Client: The target is a bacterial globin domain-containing protein: MRPEQIELVRKTFAKIQPVSYKAAEMFYRHLFETDPSLRQLFKRDIKKQGRMLMQMIDFAVKGLDDPEIILPAIQALGKRHVGYGVKEEHYETVGNALLWTLEQGLGDAFTLEVKEAWSEAYKLLAGVMIEAASGSKCT

The starting binder is a nanobody, numbered sequentially along its chain: EVQLVESGGGLVQPGRSLTLSCAASGFISGILMAGWYRQAPGKQRELVAAIYKELTVYADSVKGRFTISRDNAKNSIYLQMNSLRPEDTALYYCAAKAEGERRTYWGQGTQVTVSS

Here is the predicted structure of the unmutated complex.
């Protein structure tokens, strides 16, 4: 990602954080409307899972310019998700739901450049998680 | 001045427990995110555990045996290490990001040796 894309992601995420509870609720509603079978991967308190999702995104966003601390943690998250039954195709569905949620929350601020920046950020992070998940199958 | 100081390392027998502590000083706005990393001789430094708010992440090799925690009032990060194995032998580093800062701070490390 280019430095300006990283800044766009951080700037626009800061706008979402004050309404993060509502954003997480919209995300899960849209995700389950798109693919009802995903409910089995989210087995508990949707409110807690929403907080954890927003904290995971915030963790990733805050570490985009300092990969030394964040990259190993993202790899470990990818490996952990294999144990939950998360598959490669689930990352695409989740990514589309995330972009939709950002569009709803940002409105006019969700420009083409912002969408592109978030798409690149998500592809990078999901790619790291998917690659790490493939390597963990040997153990 | 911002500083991370690890303590609690030592020589222990396999199967025993240790608790590592990391005291953060100079983090005026508090600790944003933190982690424990380790490096054995001749190997690359690897993640052991990370913590951000309620999010915790563990390496596969330590999952179920190690627990990361933090005490915001003391600006401290802890690693409870149970059921220690010889392969856990390494120099253990604390790393943290302060609120409002972009850089990561690292401690000098504390040695953990698991041997009969």
């Amino acid at each position: 990602m280019r430095p300006e894309q990283i800044e766009l992601v951080r700037k626009t995420f800061a706008k979402i954080q004050p309404v993060s509870y509502k954003a997480a609720e919209m995300f899960y509603r849209h995700l389950f409307e798109t693919d009802p079978s995903l409910r089995q991967l989210f087995k508990r308190d949707i409110k807690k899972q929403g907080r954890m999702l927003m904290q995971m995104i915030d963790f990733a966003v805050k570490g985009l310019d300092d990969p030394e601390i964040i990259l190993p943690a993202i790899q470990a998250l990818g490996k952990r998700h294999v144990g939950y039954g998360v598959k490669e195709e689930h990352y695409e569905t989740v990514g589309n739901a995330l972009l939709w949620t950002l569009e709803q929350g940002l409105g006019d601020a969700f420009t083409l450049e912002v969408k592109e920046a978030w798409s690149e950020a998500y592809k990078l992070l999901a790619g790291v998680m998917i690659e790490a998940a493939s390597g963990s199958k040997c153990t | 001045e911002v500083q991370l100081v690890e303590s609690g390392g030592g020589l222990v027998q396999p199967g025993r427990s240790l608790t590592l502590s990391c005291a953060a000083s100079g983090f005026i706005s508090g600790i944003l995110m933190a982690g424990w990393y380790r490096q054995a001789p001749g190997k690359q430094r690897e993640l052991v555990a990370a913590i951000y708010k309620e999010l915790t992440v563990y390496a596969d090799s330590v999952k179920g045996r190690f627990t990361i925690s933090r005490d915001n009032a003391k600006n401290s990060i802890y690693l409870q290490m149970n059921s220690l194995r010889p392969e856990d032998t390494a120099l253990y580093y604390c790393a943290a990001k302060a609120e409002g800062e972009r850089r990561t701070y690292w401690g000098q490390g504390t040695q953990v040796t698991v041997s009969s």

Consultant: Every structure and binding effect discussed here comes from computed models of the complex, not from measurement.

Client: The first candidate combines Y52K and R102H. Binder Y52 hydrogen-bonds to target D58 and rests against D58 and F59. Binder R102 forms salt bridges with target E7 and D65, close to the like-charged R10.

Consultant: Predicted affinity falls sharply, so the starting design remains the current lead. No reliable binding arrangement emerges. Losing the aromatic ring or the salt bridges could be responsible, but the two effects cannot be separated.

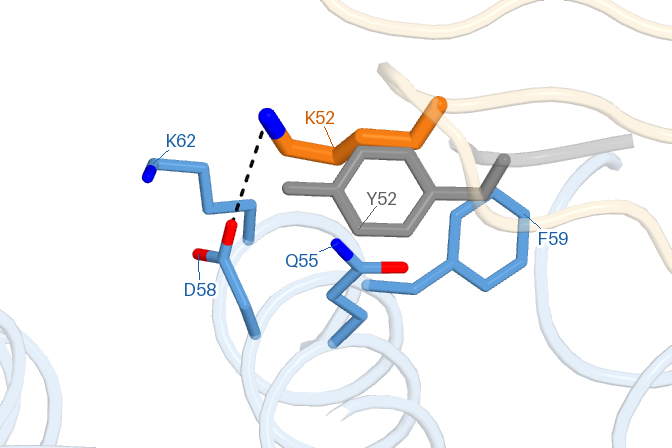
Y52K near target Q55, D58, F59 and K62, with the old side chain gray, the new one orange and target residues blue. Dashes in these pictures mark polar contacts in a single prediction; only those that persist from model to model count as bonds in the text.

Client: What about R103Y? That CDR3 arginine only grazes target D66.

Consultant: Predicted affinity is about the same, and the replacement is not kept. The tyrosine finds no lasting contact, which suggests that this side chain contributes little to the interface.

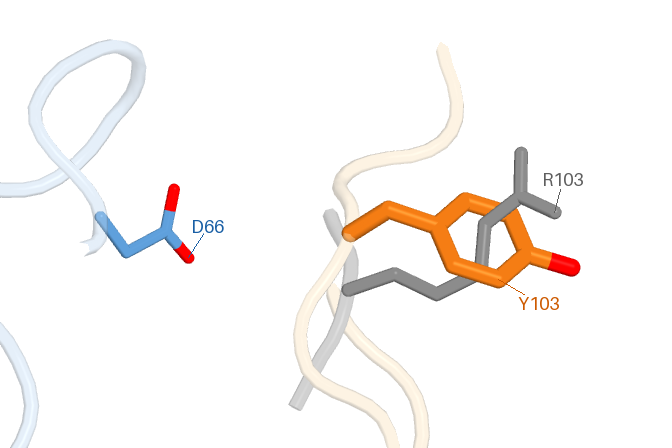
R103Y beside target D66.

Client: In CDR2, E54 forms a salt bridge with target R51, and both touches and hydrogen-bonds to target Q55. What does E54T do?

Consultant: It leaves predicted affinity essentially level, so E54 stays. Threonine retains a hydrogen bond to target Q55 but loses the salt bridge, and neighboring binder residues shed contacts too. Binder M33 newly meets target K62, though the contacts do not fully explain why the losses cost so little.

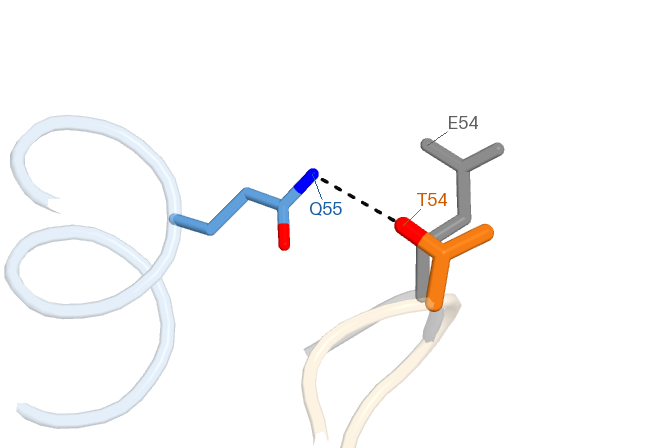
E54T near target Q55, with the old binder laid onto the new pose.

Client: And L32Y, where the CDR1 leucine lies against target K62?

Consultant: There is no appreciable change in predicted affinity, and the current lead stands. Tyrosine lies against the same lysine, while binder T104 loses its backbone hydrogen bond to target D66. Either side chain can probably cover the lysine's hydrocarbon stem.

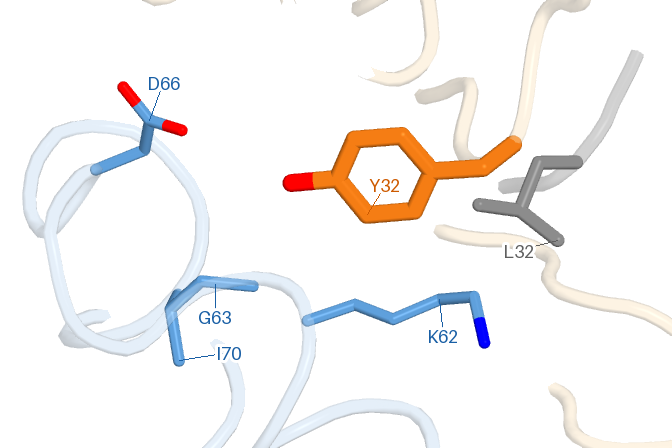
L32Y with target K62, G63, D66 and I70.

Client: Y52H replaces the binder tyrosine that sits against target D58 and F59 and hydrogen-bonds to D58. How does it fare?

Consultant: Predicted affinity rises, and this candidate becomes the current lead. Histidine preserves the hydrogen bond and the contact with target F59. Elsewhere, binder M33 reaches target K62, and binder K97 loses its salt bridge to target D66. A smaller ring may fit more comfortably while still serving both an acidic and an aromatic neighbor.

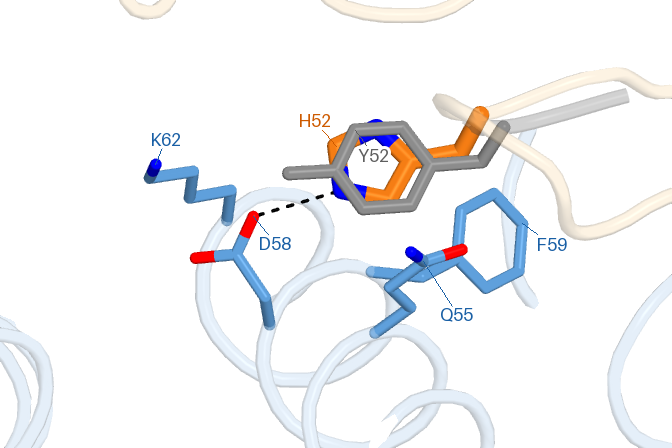
Y52H among target Q55, D58, F59 and K62.

Client: Next come L55E and T56Y together. Binder L55 nestles against target M52, M56 and F59, with a backbone hydrogen bond to Q55. Binder T56 has a backbone hydrogen bond to target R80.

Consultant: The pair brings a steep fall in predicted affinity and is dropped. The binder cannot be placed with confidence. Putting a charged glutamate into a hydrophobic patch is a plausible cause, although the bulky tyrosine may also interfere.

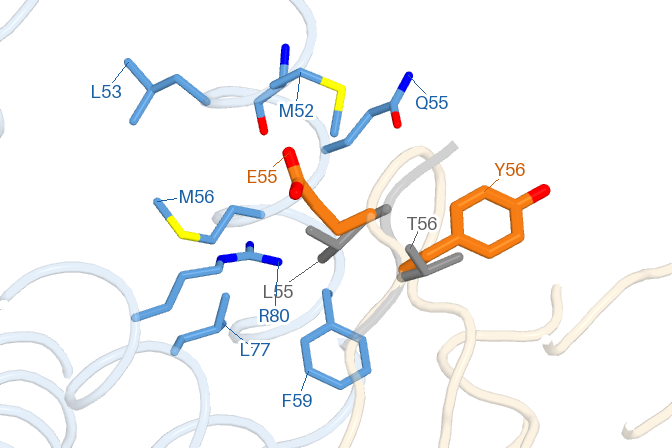
L55E and T56Y laid onto the earlier design's pose, near target M52, Q55, M56, F59 and R80.

Client: What if K97W is paired with R102Y? In the current lead, K97 forms a salt bridge with target D65. Binder R102 forms one with target E7 and touches R10 and D65.

Consultant: Predicted affinity falls a long way, so neither is kept. There is no dependable pose from which to read new contacts. Removing both positive charges beside acidic target residues may hurt, as may fitting in two large rings.

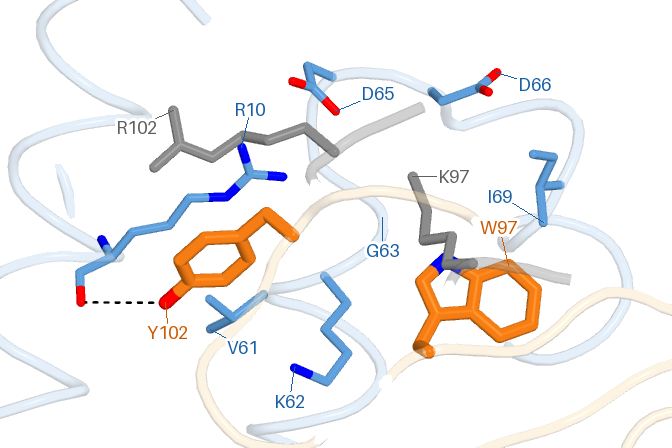
R102Y and K97W near target R10, K62, D65, D66 and I69.

Client: How about E54S? The binder glutamate pairs with target R51, touches M52 and Q55, and hydrogen-bonds to Q55.

Consultant: Here predicted affinity falls, and E54 is retained. Serine keeps the hydrogen bonding but gives up the salt bridge and the packing. Threonine also loses that bridge without a penalty, so charge alone is an incomplete explanation. Its extra methyl group may help, or the difference may reflect the Y52H now present.

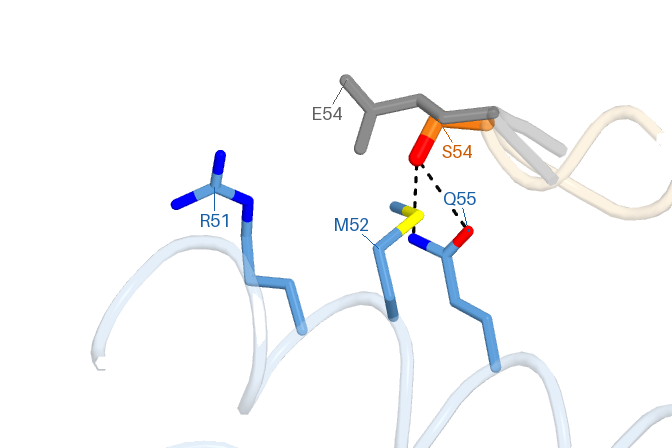
E54S beside target R51, M52 and Q55.

Client: In CDR3, T104 hydrogen-bonds to target D66 and leans on I69. What happens with T104H?

Consultant: Predicted affinity rises, so T104H joins Y52H in the current lead. Histidine keeps those interactions, lies against target D66 and adds a backbone hydrogen bond to it. Binder K97 now bonds to the backbone of target K62, and binder W106 meets target I69. The ring seems to offer more contact surface without sacrificing polarity.

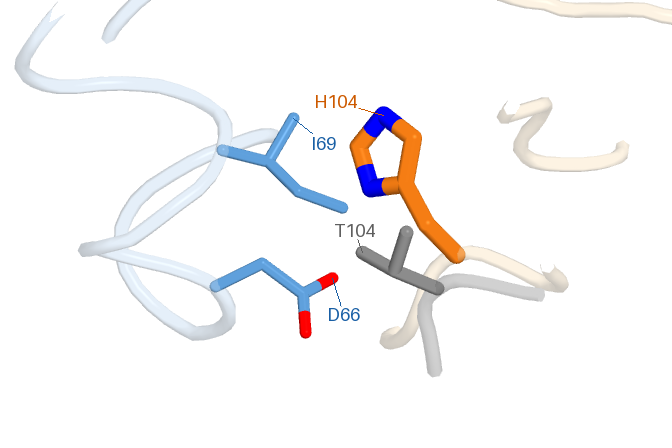
T104H with target D66 and I69.

Client: Binder A98, also in CDR3, has no persistent contact with the target. What does A98I do?

Consultant: A large fall in predicted affinity follows, and the current lead is unchanged. Isoleucine makes no lasting contact either. Some interactions appear elsewhere, but binder Y37 and W106 lose their packing against target I69, and binder L47 loses target A73. The branched side chain may act indirectly, shifting how the loop and framework sit.

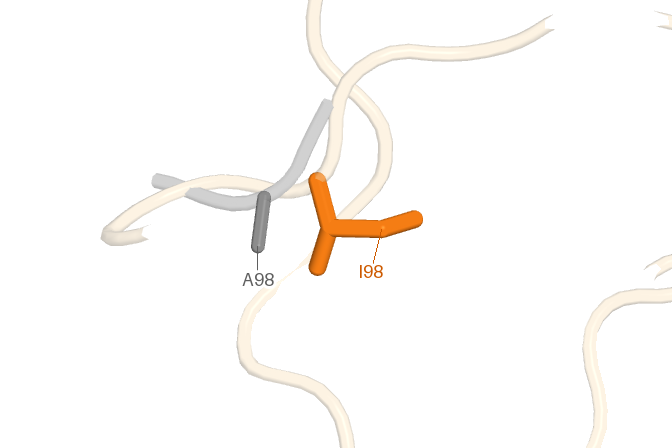
A98I, with no target residue close enough to be drawn.

Client: K97D reverses the charge of the binder lysine that hydrogen-bonds to the backbone of target K62. What is the result?

Consultant: Predicted affinity falls heavily, so lysine stays. Aspartate merely brushes target I69. Binder E54 also loses a hydrogen bond to target Q55, and binder H104 its backbone bond to target D66. The short acidic side chain cannot donate lysine's hydrogen bond and is probably unwelcome near target D65 and D66.

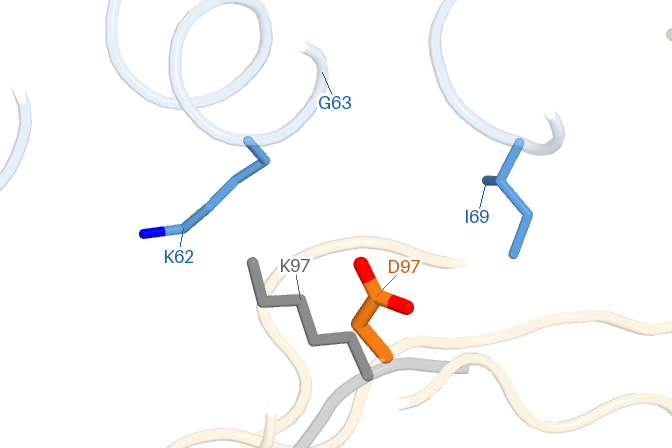
K97D near target K62, G63 and I69.

Client: And R102K? The binder arginine currently bridges to target E7 and D65, with the positive R10 nearby.

Consultant: Predicted affinity holds roughly steady, and R102 remains. Lysine rests against target D65 without either salt bridge, but also avoids the close approach to R10. Those effects may cancel, or the bridges may simply be worth little.

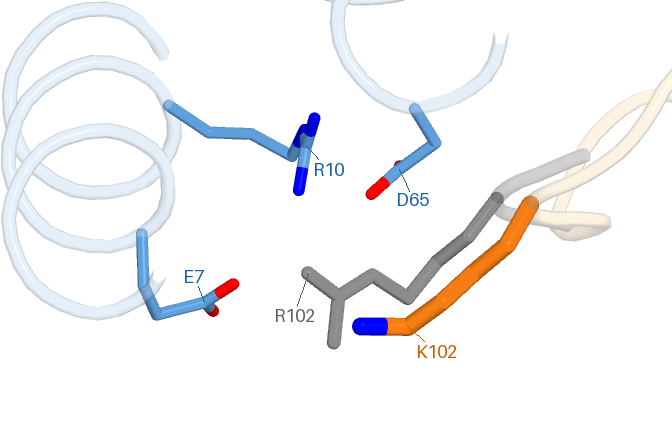
R102K with target E7, R10 and D65.

Client: Another candidate combines L55F and A98I. Binder L55 contacts target M52, M56, F59 and L77 and has a backbone hydrogen bond to Q55. Binder A98 still has no stable partner.

Consultant: Predicted affinity rises, and both replacements enter the current lead. Phenylalanine keeps the backbone bond and fits against target Q55, M56, F59 and L77, while binder I98 has no steady contact. Binder K97 trades its bond to target K62 for a salt bridge with D66, and binder H104 gains a hydrogen bond to target E68 while losing its backbone bond to D66.

Since A98I alone is strongly unfavorable in the same design, L55F appears to make the difference, perhaps by filling the hydrophobic patch more fully. Whether it would do as well without A98I is unknown.

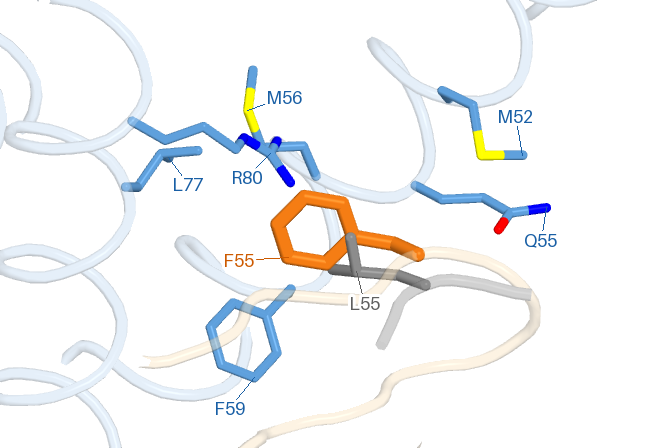
L55F among target M52, Q55, M56, F59 and L77.

Client: What about V57Y with R103Y? Binder V57 sits against target A73, A76 and L77, while binder R103 just skims target D66.

Consultant: Predicted affinity falls markedly, and both are discarded. Binder Y57 touches target A76 and R80 but leaves A73 and L77, and binder T56 loses its bond to R80. Binder Y103 remains peripheral. R103Y alone is neutral in the starting design, so suspicion rests on V57Y, whose ring may be too large for this helical surface.

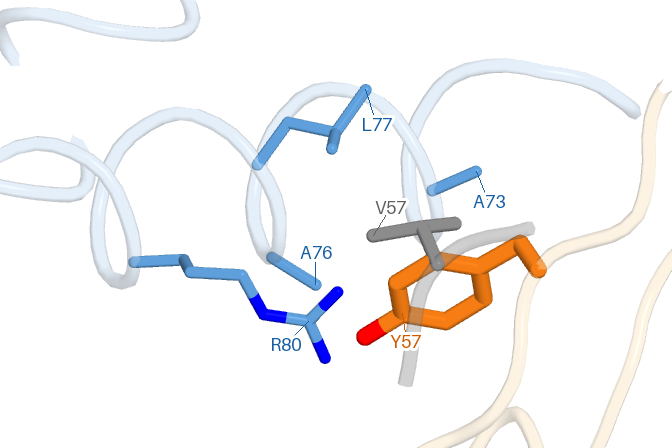
V57Y beside target A73, A76, L77 and R80.

Client: Now take F55T with H104Q. Binder F55 covers target Q55, M56, F59 and L77. Binder H104 hydrogen-bonds to target D66 and E68 and lies against both and I69.

Consultant: This candidate falls far below the current lead in predicted affinity and is set aside. The models give no trustworthy placement. Threonine probably covers too little hydrophobic surface, and glutamine lacks histidine's flat ring, but neither effect is isolated.

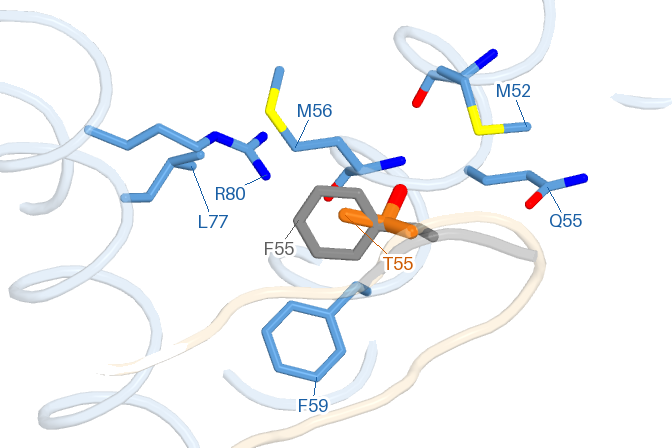
F55T laid onto the earlier design's pose, near target Q55, M56, F59 and L77.

Client: Binder H52 hydrogen-bonds to target D58 and presses against D58 and F59. How does H52N compare?

Consultant: Predicted affinity falls sharply, so histidine stays. Asparagine still bonds to target D58 and touches F59, and even adds a hydrogen bond to the backbone of Q55. However, packing against D58 disappears, as does binder K53's salt bridge to it. A ring may support this part of CDR2 in a way that an extra hydrogen bond cannot replace.

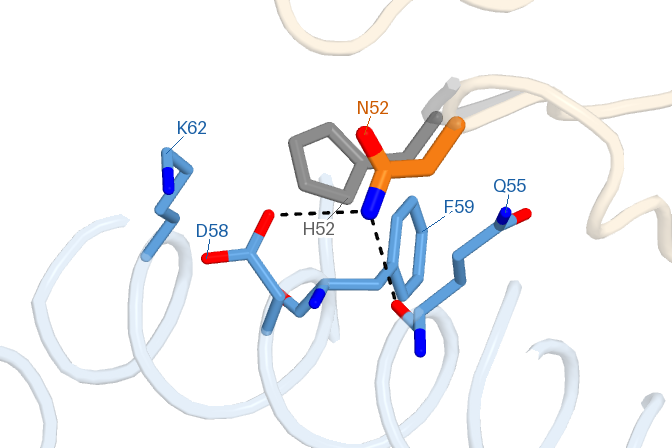
H52N with target Q55, D58, F59 and K62.

Client: Which design is best overall?

Consultant: The one carrying Y52H, L55F, A98I and T104H. Its predicted affinity is far above that of the starting design, and its interface is modelled with confidence.

Its sequence is: EVQLVESGGGLVQPGRSLTLSCAASGFISGILMAGWYRQAPGKQRELVAAIHKEFTVYADSVKGRFTISRDNAKNSIYLQMNSLRPEDTALYYCAAKIEGERRHYWGQGTQVTVSS

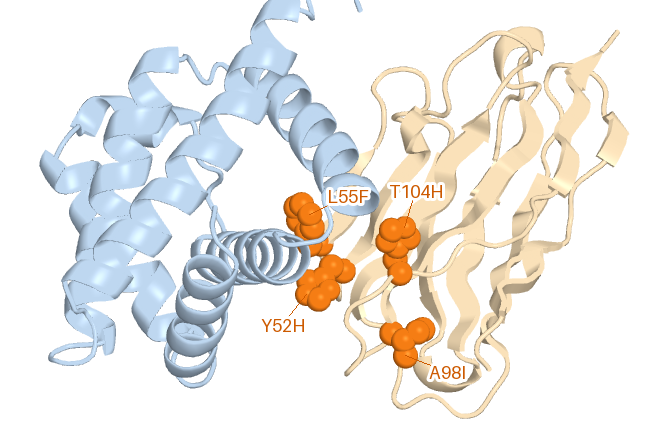
The whole final complex, with the target pale blue, the binder pale orange and side chains that differ from the start as orange spheres.

Client: So what does this target want from a binder?

Consultant: The predictions favor a hydrophobic center with polar contacts around it. In CDR2, that means phenylalanine at binder position 55 against target M56, F59 and L77, and a compact valine at 57 against target A73, A76 and L77. At binder position 52 they favor histidine, a small ring that can hydrogen-bond to target D58. Binder K53 and E54 supply complementary charges to target D58 and R51, although threonine is tolerated at 54 in the starting design.

In CDR3, the predictions favor a positive lysine at 97 and histidine at 104, facing the target's acidic stretch around D66 and E68. Binder positions 32, 102 and 103 look more permissive, accepting tyrosine, lysine and tyrosine respectively.

They argue against aspartate at binder position 97, asparagine at 52, serine at 54, and isoleucine at 98 without F55. Charged or small polar residues at 55 and a bulky ring at 57 also look best avoided, though that evidence comes only from paired replacements.